Sequence changes in a minibinder against a bacterial CRM domain-containing protein

The target is a CRM domain-containing protein from bacteria.

Target sequence: MKQLKGSERTYLRGLAHHLKPVVIVGEQGITDKLIQATNEALDLHELIKVKFNSFKEQKKALAQEIEERTQSEMVGMIGHIAMFYRQQPDPKKRSIQLPKRSQEEAA

Starting binder sequence, the first reference: DKDREELIEHFKDIFDEVKDYYKRAKKAGDKRSARKFKKRKKQLKKSLKRFMNGKITVLEQYEELIAINDKIQNAFEEFEAAQ

Backbone model:
């Protein structure tokens, strides 16, 4: 998947502001079970919020691990919430259409 | 208004976190980091005031909080690297 452009990140954050977190990172941190739940949520929704319940760990490092292990991109963080995006590889199952990439596909 | 309530919750979360970072920076004697966190606390209060006074929209407030949060997290990385 190509790296998101700034305008695309802003678009995705606008879509995300009404969303509720569907994944919660607890005291155990990033577990295999958490990664499985995150992958399932990304497959279904493409854009999700993840809530971090701890102040003890640096949230940017946890978000980077999530990105690496789920092959997703964090598009923003606000307080204890981080937003992650992974485009569904099957175009028929996609629920989100990026503005500039839709123009590229119109041909 | 659920959008307003959610934004206030985000504000409280970010504000509580930067207060903690400020206390940590002061305890460590890192005056530069403490000053940056204090500046971000003031920036957050001003941003919320503009929203509460109707000067910016829900989406504008959302983007401001994300931008301020990013600066707070970057300052915390610098603080940790200096330890």
């Amino acid at each position: 998947m190509k790296q998101l452009k700034g305008s695309e990140r802003t678009y995705l954050r606008g879509l995300a502001h009404h969303l509720k977190p569907v994944v919660i990172v607890g005291e155990q941190g990033i577990t295999d079970k958490l990664i499985q739940a995150t992958n399932e949520a990304l497959d279904l929704h493409e854009l999700i919020k993840v809530k971090f319940n701890s102040f003890k760990e640096q949230k940017k490092a946890l978000a980077q691990e999530i990105e690496e292990r789920t092959q997703s991109e964090m598009v923003g963080m606000i307080g204890h919430i981080a937003m992650f995006y992974r485009q569904q590889p099957d175009p028929k199952k996609r629920s989100i259409q990026l503005p500039k990439r839709s123009q590229e596909e119109a041909a | 208004d659920k959008d307003r309530e959610e934004l206030i919750e985000h504000f409280k979360d970010i504000f509580d976190e930067v207060k903690d970072y400020y206390k940590r920076a002061k305890k460590a004697g890192d005056k530069r980091s403490a000053r940056k966190f204090k500046k971000r606390k003031k920036q957050l209060k001003k941003s919320l005031k503009r929203f509460m006074n109707g000067k910016i929209t829900v989406l504008e407030q959302y983007e401001e909080l994300i931008a301020i949060n990013d600066k707070i997290q970057n300052a915390f990385e610098e603080f940790e690297a200096a330890q």

All structures here are predicted, and every effect on binding is a computed judgment of the modelled interface, not a measurement.

The first mutant, N69I, likely disfavors complex formation by a wide margin. In the reference, Asn69 on binder helix 3 hydrogen bonds to the backbone of target Met77 and Gly79 and rests against Ile78 between them. With isoleucine there, the binder has no reliable placement on the target. An isoleucine side chain cannot hydrogen bond, so it probably leaves that stretch of backbone without a polar partner. The starting design remains the reference.

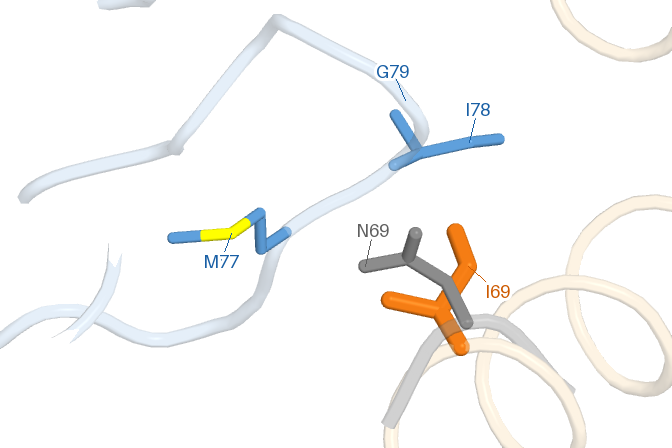
N69I laid onto the reference pose, with the old side chain in gray, the new one in orange and target Met77, Ile78 and Gly79 in blue. The close-ups each come from a single predicted structure, whose polar contacts are dashed; only those that persist from model to model count as bonds in the text.

The Y62V mutant, modelled in complex with the target, is seemingly a stronger binder. Tyr62 on binder helix 3 spans target Arg13, His17, Ile78 and Met83, whereas valine reaches only His17. Helix 1 gains contacts: binder Glu6 meets target His18, binder His10 hydrogen bonds to target Lys49, and binder Asp13 lies against target Gly79. The smaller side chain may let that helix settle differently. Y62V is carried forward as the new reference.

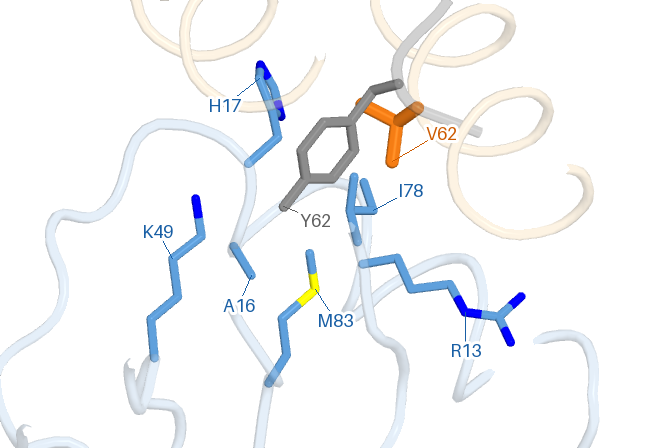
Y62V among target Arg13, Ala16, His17, Lys49, Ile78 and Met83.

Note on D13S: predicted affinity for the target falls sharply. Serine on binder helix 1 keeps the aspartate's hydrogen bonds to the backbone and side chain of target His80, but no longer covers target Gly79. Elsewhere, binder Glu6 touches target Leu19, and binder Asp20 comes near the similarly charged target Glu57. These modest shifts do not readily explain so large a loss. Asp13 stays.

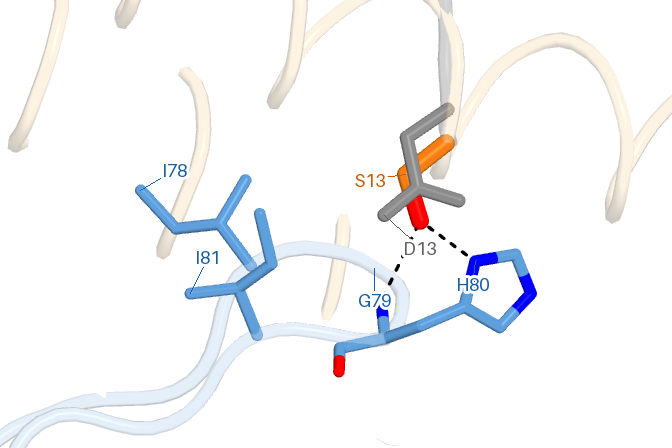
D13S beside target Ile78, Gly79, His80 and Ile81.

Together, H10I, I66F and E80T likely disfavor complex formation strongly. In the reference, binder His10 hydrogen bonds to target Lys49 and lies against target Ile78 and Ile81. Binder Ile66 fits against target Arg13, Gly76 and Ile78, while binder Glu80 has no lasting contact. The mutant cannot be placed with confidence. A lost hydrogen bond or crowding by phenylalanine could be responsible, but the changes cannot be separated, and none is kept.

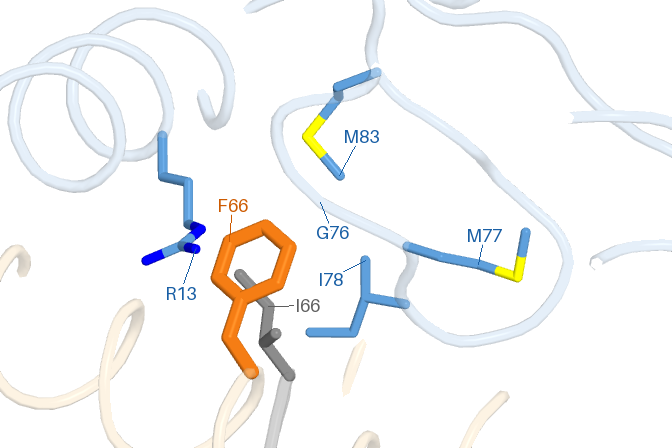
I66F with target Arg13, Gly76, Met77, Ile78 and Met83.

Modelled with the target, the V58A mutant seems no different as a binder. Val58 on binder helix 3 leans on target His17, which the shorter alanine only grazes. Binder Leu7 now reaches that histidine, and binder Glu80 hydrogen bonds to target Gln58. The valine contact appears either minor or easily offset. The reference keeps Val58.

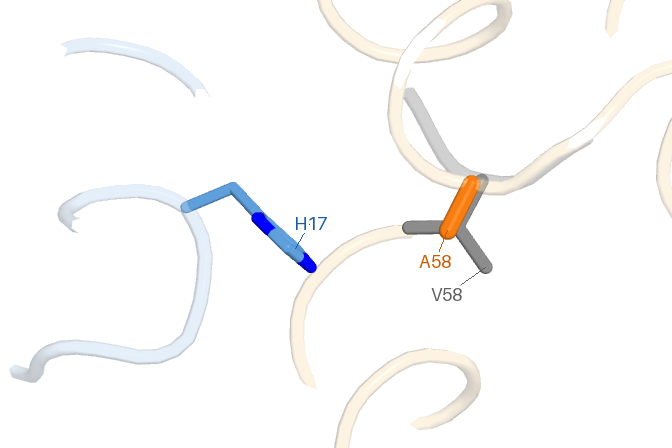
V58A next to target His17.

Note on D3Y, E17Q and I66F combined: computed affinity is much weaker. In the reference, binder Asp3 hydrogen bonds to target His17 and His18, binder Glu17 forms a salt bridge with target Lys59 and touches target His80, and binder Ile66 covers target Arg13, Gly76 and Ile78. No dependable complex emerges for the mutant. Glutamine removes the charge needed for the salt bridge, and the aromatic rings add bulk, either of which might matter. The reference stands.

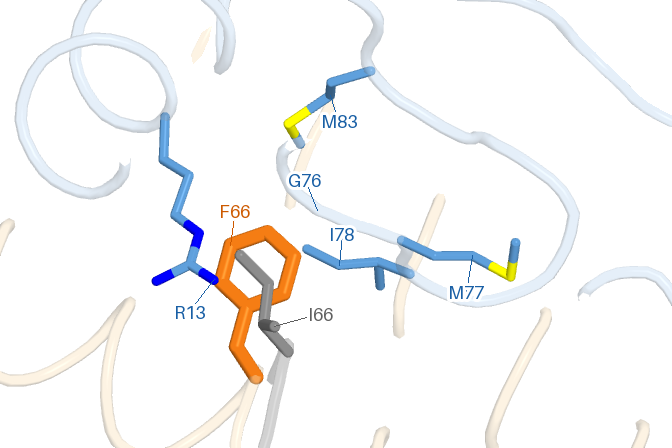
I66F laid onto the reference pose, near target Arg13, Gly76, Met77, Ile78 and Met83.

The set D13I, E17H and E63Y likely makes complex formation far less favorable. Each change removes an acidic binder side chain that has a partner: Asp13 hydrogen bonds to target His80, Glu17 pairs with target Lys59, and Glu63 on helix 3 pairs with target Arg13. The mutant's position on the target is uncertain. The result fits a basic target surface that prefers acidic partners, without showing which pair matters most. All three changes are dropped.

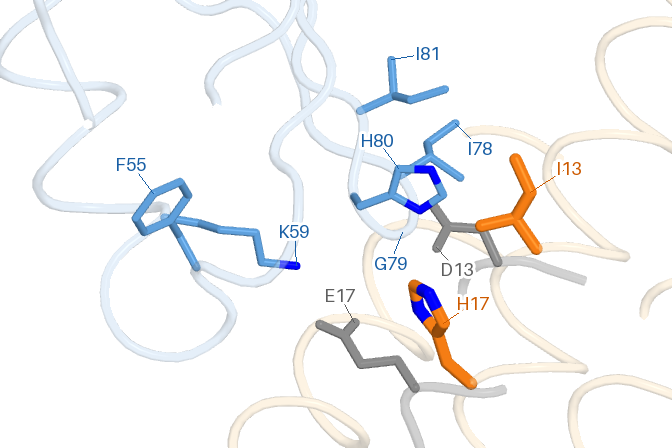
D13I and E17H with target Phe55, Lys59, Ile78, Gly79, His80 and Ile81.

The mutant carrying E6Y, E63N and I66Y is, as modelled, a much weaker binder. In the reference, Glu6 on binder helix 1 touches target His18 and forms a salt bridge with target Lys20, binder Glu63 pairs with target Arg13, and binder Ile66 sits against target Ile78 and its neighbors. The mutant finds no convincing binding mode and is set aside. Every mutant with an aromatic residue at binder position 66 has fared badly, but always alongside other changes, so crowding there is only a suspicion.

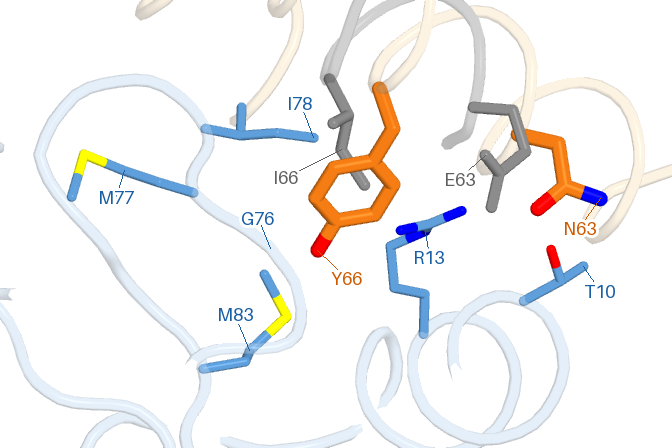
I66Y and E63N with target Thr10, Arg13, Gly76, Met77, Ile78 and Met83.

Note on N69M: affinity is expected to drop steeply. Binder Asn69 hydrogen bonds to the backbone of target Met77 and Gly79, and with methionine the complex is no longer predicted with confidence. Flexible methionine fares as poorly as branched isoleucine, which points to the missing amide more than to side-chain shape. Asn69 is retained.

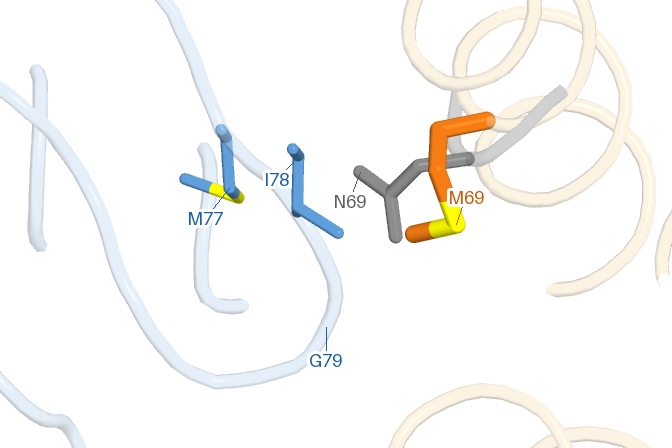
N69M laid onto the reference pose, beside target Met77, Ile78 and Gly79.

L7M likely favors complex formation. Neither leucine nor methionine at this position on binder helix 1 keeps up a contact with the target. Elsewhere, binder Ile66 gains target Met83 and binder Gln73 gains target Lys60. Binder Asp3 and His10 lose their hydrogen bonds to target His17 and Lys49, respectively, and binder Glu6 leaves target His18. The effect may be indirect, through how the binder's helices sit together, but the contacts do not settle it. The reference now carries L7M and Y62V.

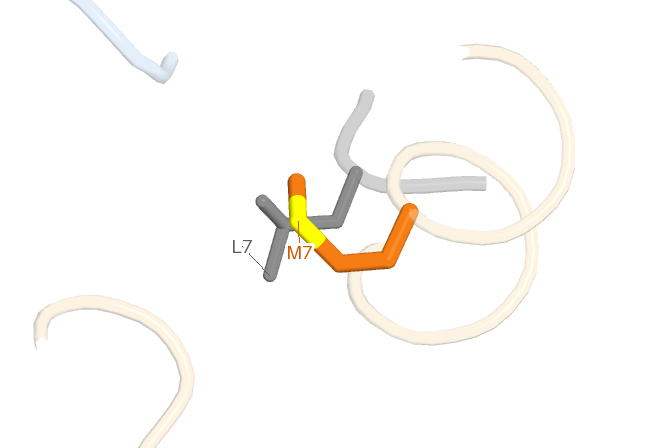
L7M, with no target residue close enough to be drawn.

The E77D mutant, modelled in the complex, seems to bind about as well as the reference. At this position on binder helix 3, glutamate and aspartate alike only brush target Gln58 and Lys60. Binder Glu6 and Glu17 pick up target His18 and His80, respectively, while binder Gln73 loses target Lys60. Shortening a loosely engaged side chain while keeping its charge appears to cost little. The change is not adopted.

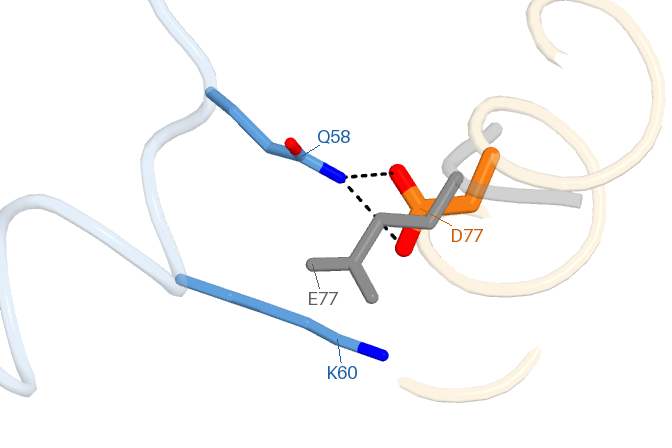
E77D near target Gln58 and Lys60.

Note on V62Y, Q73L and E80I together: predicted affinity improves. All lie on binder helix 3. The restored Tyr62 covers target Arg13, Ile78 and Met83 as well as His17. Binder Leu73 lies against target Lys59, probably along its hydrocarbon stem, where glutamine met target Lys60. Binder Ile80 makes no lasting contact, where glutamate grazed target Gln58.

Beyond the changed positions, binder Ile14 takes over target Gly79 from binder Asp13, which also loses its hydrogen bonds to target His80. Binder Phe76 meets target Glu57, and binder Asp20 comes near that same acidic residue. Since valine earlier outperformed tyrosine as a single change, the gain may come from the other changes or from the new context, and none can be credited alone. All three join L7M in the new reference.

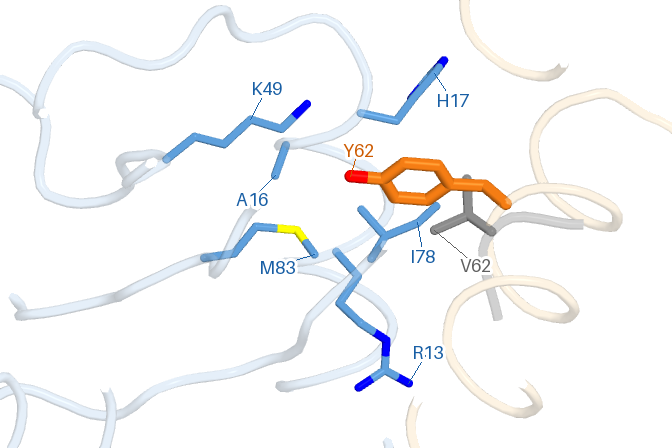
V62Y among target Arg13, Ala16, His17, Lys49, Ile78 and Met83.

E77W likely disfavors complex formation. In this reference, binder Glu77 lies against target Lys60 and forms a salt bridge with it. Tryptophan holds no steady contact in its place, and a new contact between binder Leu73 and target Met77 does not appear to compensate. Taken with the neutral result for aspartate, this suggests that negative charge is more useful here than a large surface. Glu77 stays.

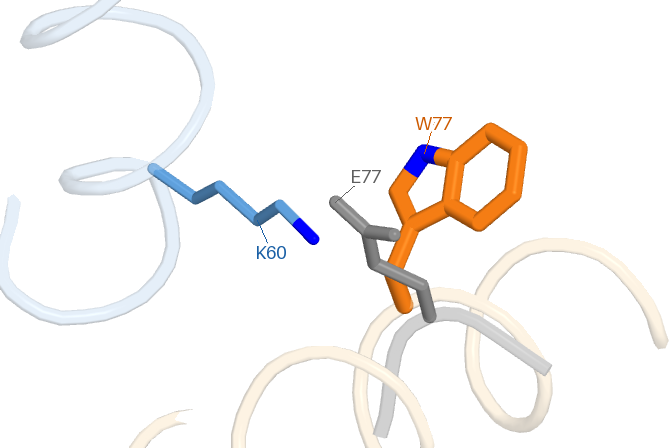
E77W next to target Lys60.

In the modelled complex, the L59D mutant is seemingly a weaker binder. Leu59 on binder helix 3 rests against target His17, which aspartate hardly reaches. A histidine ring offers a flat face to nonpolar side chains, and a short, charged residue that prefers water probably covers it poorly. The reference keeps Leu59.

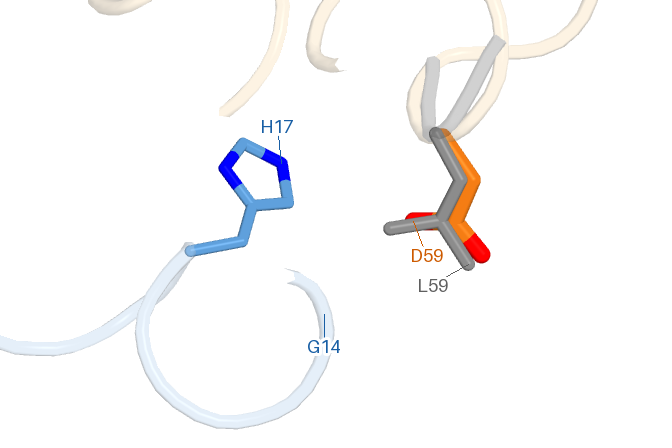
L59D beside target Gly14 and His17.

Note on E63N: computed affinity for the target weakens. Binder Glu63 runs alongside target Arg13 and forms a salt bridge with it, whereas the shorter, neutral asparagine makes only glancing contact. Previously seen only in combination, the change now stands alone, and the result suggests that the arginine needs a partner with negative charge and enough reach. Glu63 is retained.

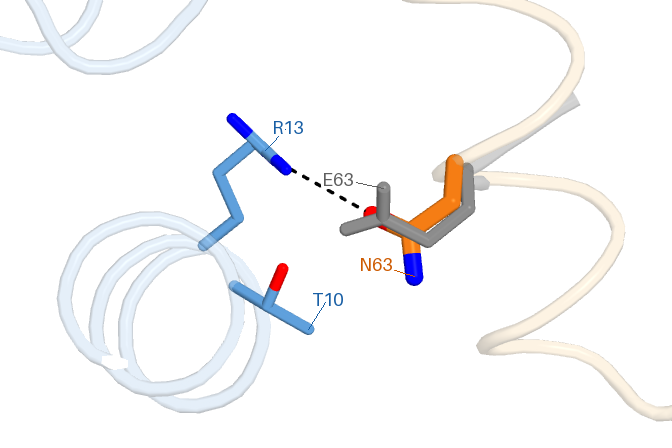
E63N with target Thr10 and Arg13.

E17Q, R24D and N69L in combination likely disfavor complex formation heavily. In the reference, Glu17 and Arg24 on binder helix 1 form salt bridges with target Lys59 and Glu57, respectively, and binder Asn69 hydrogen bonds to the backbone of target Gly79. The mutant has no trustworthy pose. Its new side chains cannot reproduce those interactions, and binder Asp24 could face a like charge. Given the earlier single changes, losing Asn69 might suffice, so the cost of the salt bridges is unresolved. The reference is unchanged.

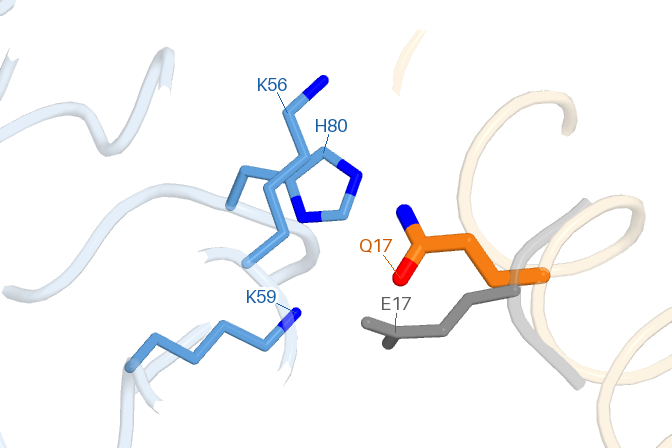
E17Q laid onto the reference pose, near target Lys56, Lys59 and His80.

The Y62D mutant appears in the model to be a far weaker binder. Binder Tyr62 covers target Arg13, His17, Ile78 and Met83, and with aspartate no well-defined complex is predicted. Although an arginine is nearby, a carboxylate is probably costly to bury beside isoleucine and methionine. Valine served well here, so the need seems to be for nonpolar surface and not necessarily a ring. Tyr62 stays.

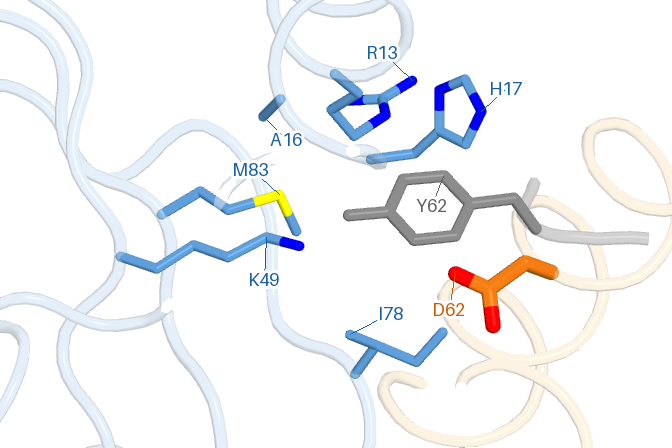
Y62D laid onto the reference pose, among target Arg13, Ala16, His17, Lys49, Ile78 and Met83.

Note on D20Y, E63W and N69M together: predicted affinity is greatly reduced. Binder Tyr20 removes the like charge near target Glu57 but finds no steady partner. Binder Trp63 spreads over target Thr10, Arg13 and Gly14 at the expense of the salt bridge, and binder Met69 lies against target Met77 and Ile78 without the hydrogen bond to target Gly79. Binder Tyr62 gains a hydrogen bond to the backbone of target Arg13, binder Leu73 shifts from target Lys59 to Met77, and binder Asn74 loses its hydrogen bond to target Lys60. Added packing apparently fails to replace the polar pairings, and N69M was already very damaging alone. None of the changes is kept.

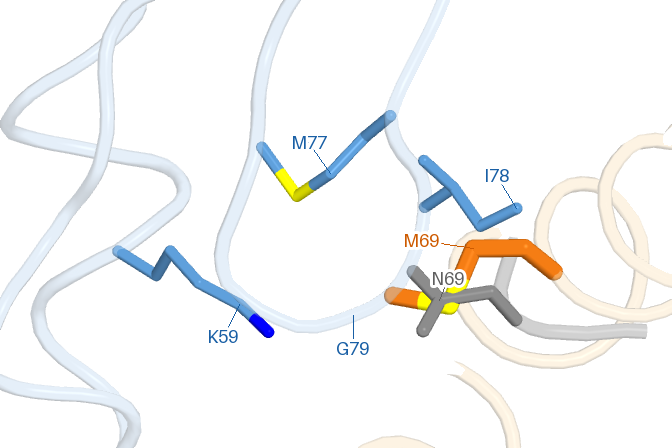
N69M with target Lys59, Met77, Ile78 and Gly79.

D3H likely leaves complex formation about as it is. Asp3, near the start of binder helix 1, only skims target His18, while histidine settles against it. The fuller contact brings no clear predicted benefit, perhaps because it lies at the exposed rim of the interface. The reference keeps Asp3.

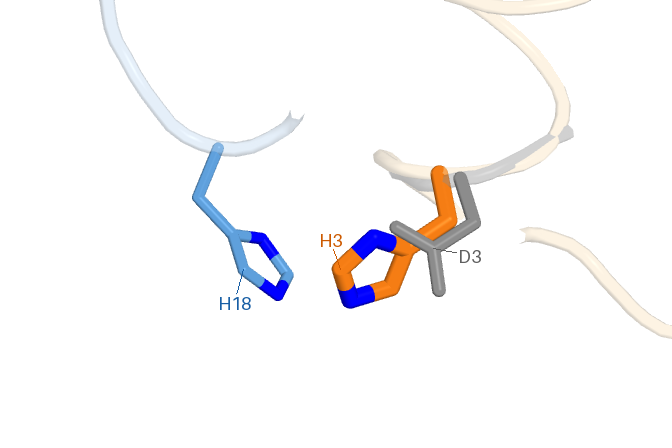
D3H next to target His18.

The best design overall is the reference established by V62Y, Q73L and E80I. With position 62 back to tyrosine, it differs from the start by L7M, Q73L and E80I. It is predicted to bind far better than the start, and its interface is modelled with confidence.

Final binder sequence: DKDREEMIEHFKDIFDEVKDYYKRAKKAGDKRSARKFKKRKKQLKKSLKRFMNGKITVLEQYEELIAINDKILNAFEEFIAAQ

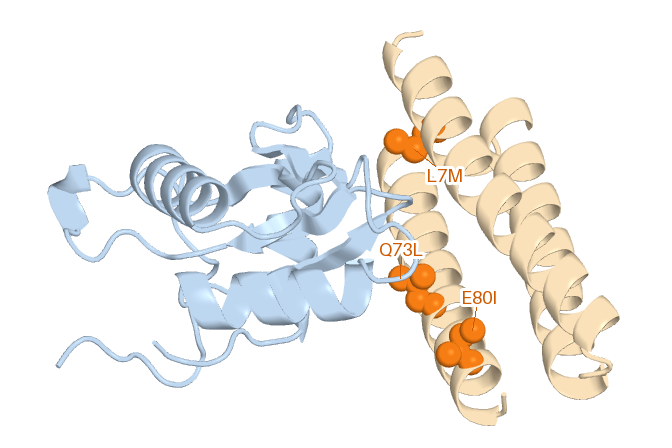
The whole final complex, with the target in pale blue, the binder in pale orange and the side chains changed by L7M, Q73L and E80I as orange spheres.

The predictions favor a binder that covers the nonpolar patch around target Ile78 and Met83 while satisfying the backbone beside it. Binder helix 3 does most of this, with Tyr62, Leu65 and Ile66 on the patch and Asn69 hydrogen bonding to the backbone of target Gly79. Asparagine is strongly preferred at binder position 69 over every nonpolar replacement tried. Position 62 accepts tyrosine or valine, and position 59 does better with leucine than aspartate against target His17.

Around that center, the predictions favor complementary charges. Single changes support binder Glu63 opposite target Arg13 and an acidic residue at binder position 77 near target Lys60, and they favor aspartate over serine at binder position 13 beside target His80. The pairings of binder Glu17 with target Lys59 and binder Arg24 with target Glu57 fit the pattern, though they were altered only in combinations. Binder Met7 is favored without a steady target contact, and Leu73 and Ile80 are supported only as part of a group. Binder positions 3 and 58 tolerate histidine and alanine, respectively.

The predictions argue against trading hydrogen bonds or salt bridges for hydrophobic bulk, against aspartate at binder positions 59 and 62 and, less certainly, against an aromatic ring in place of binder Ile66.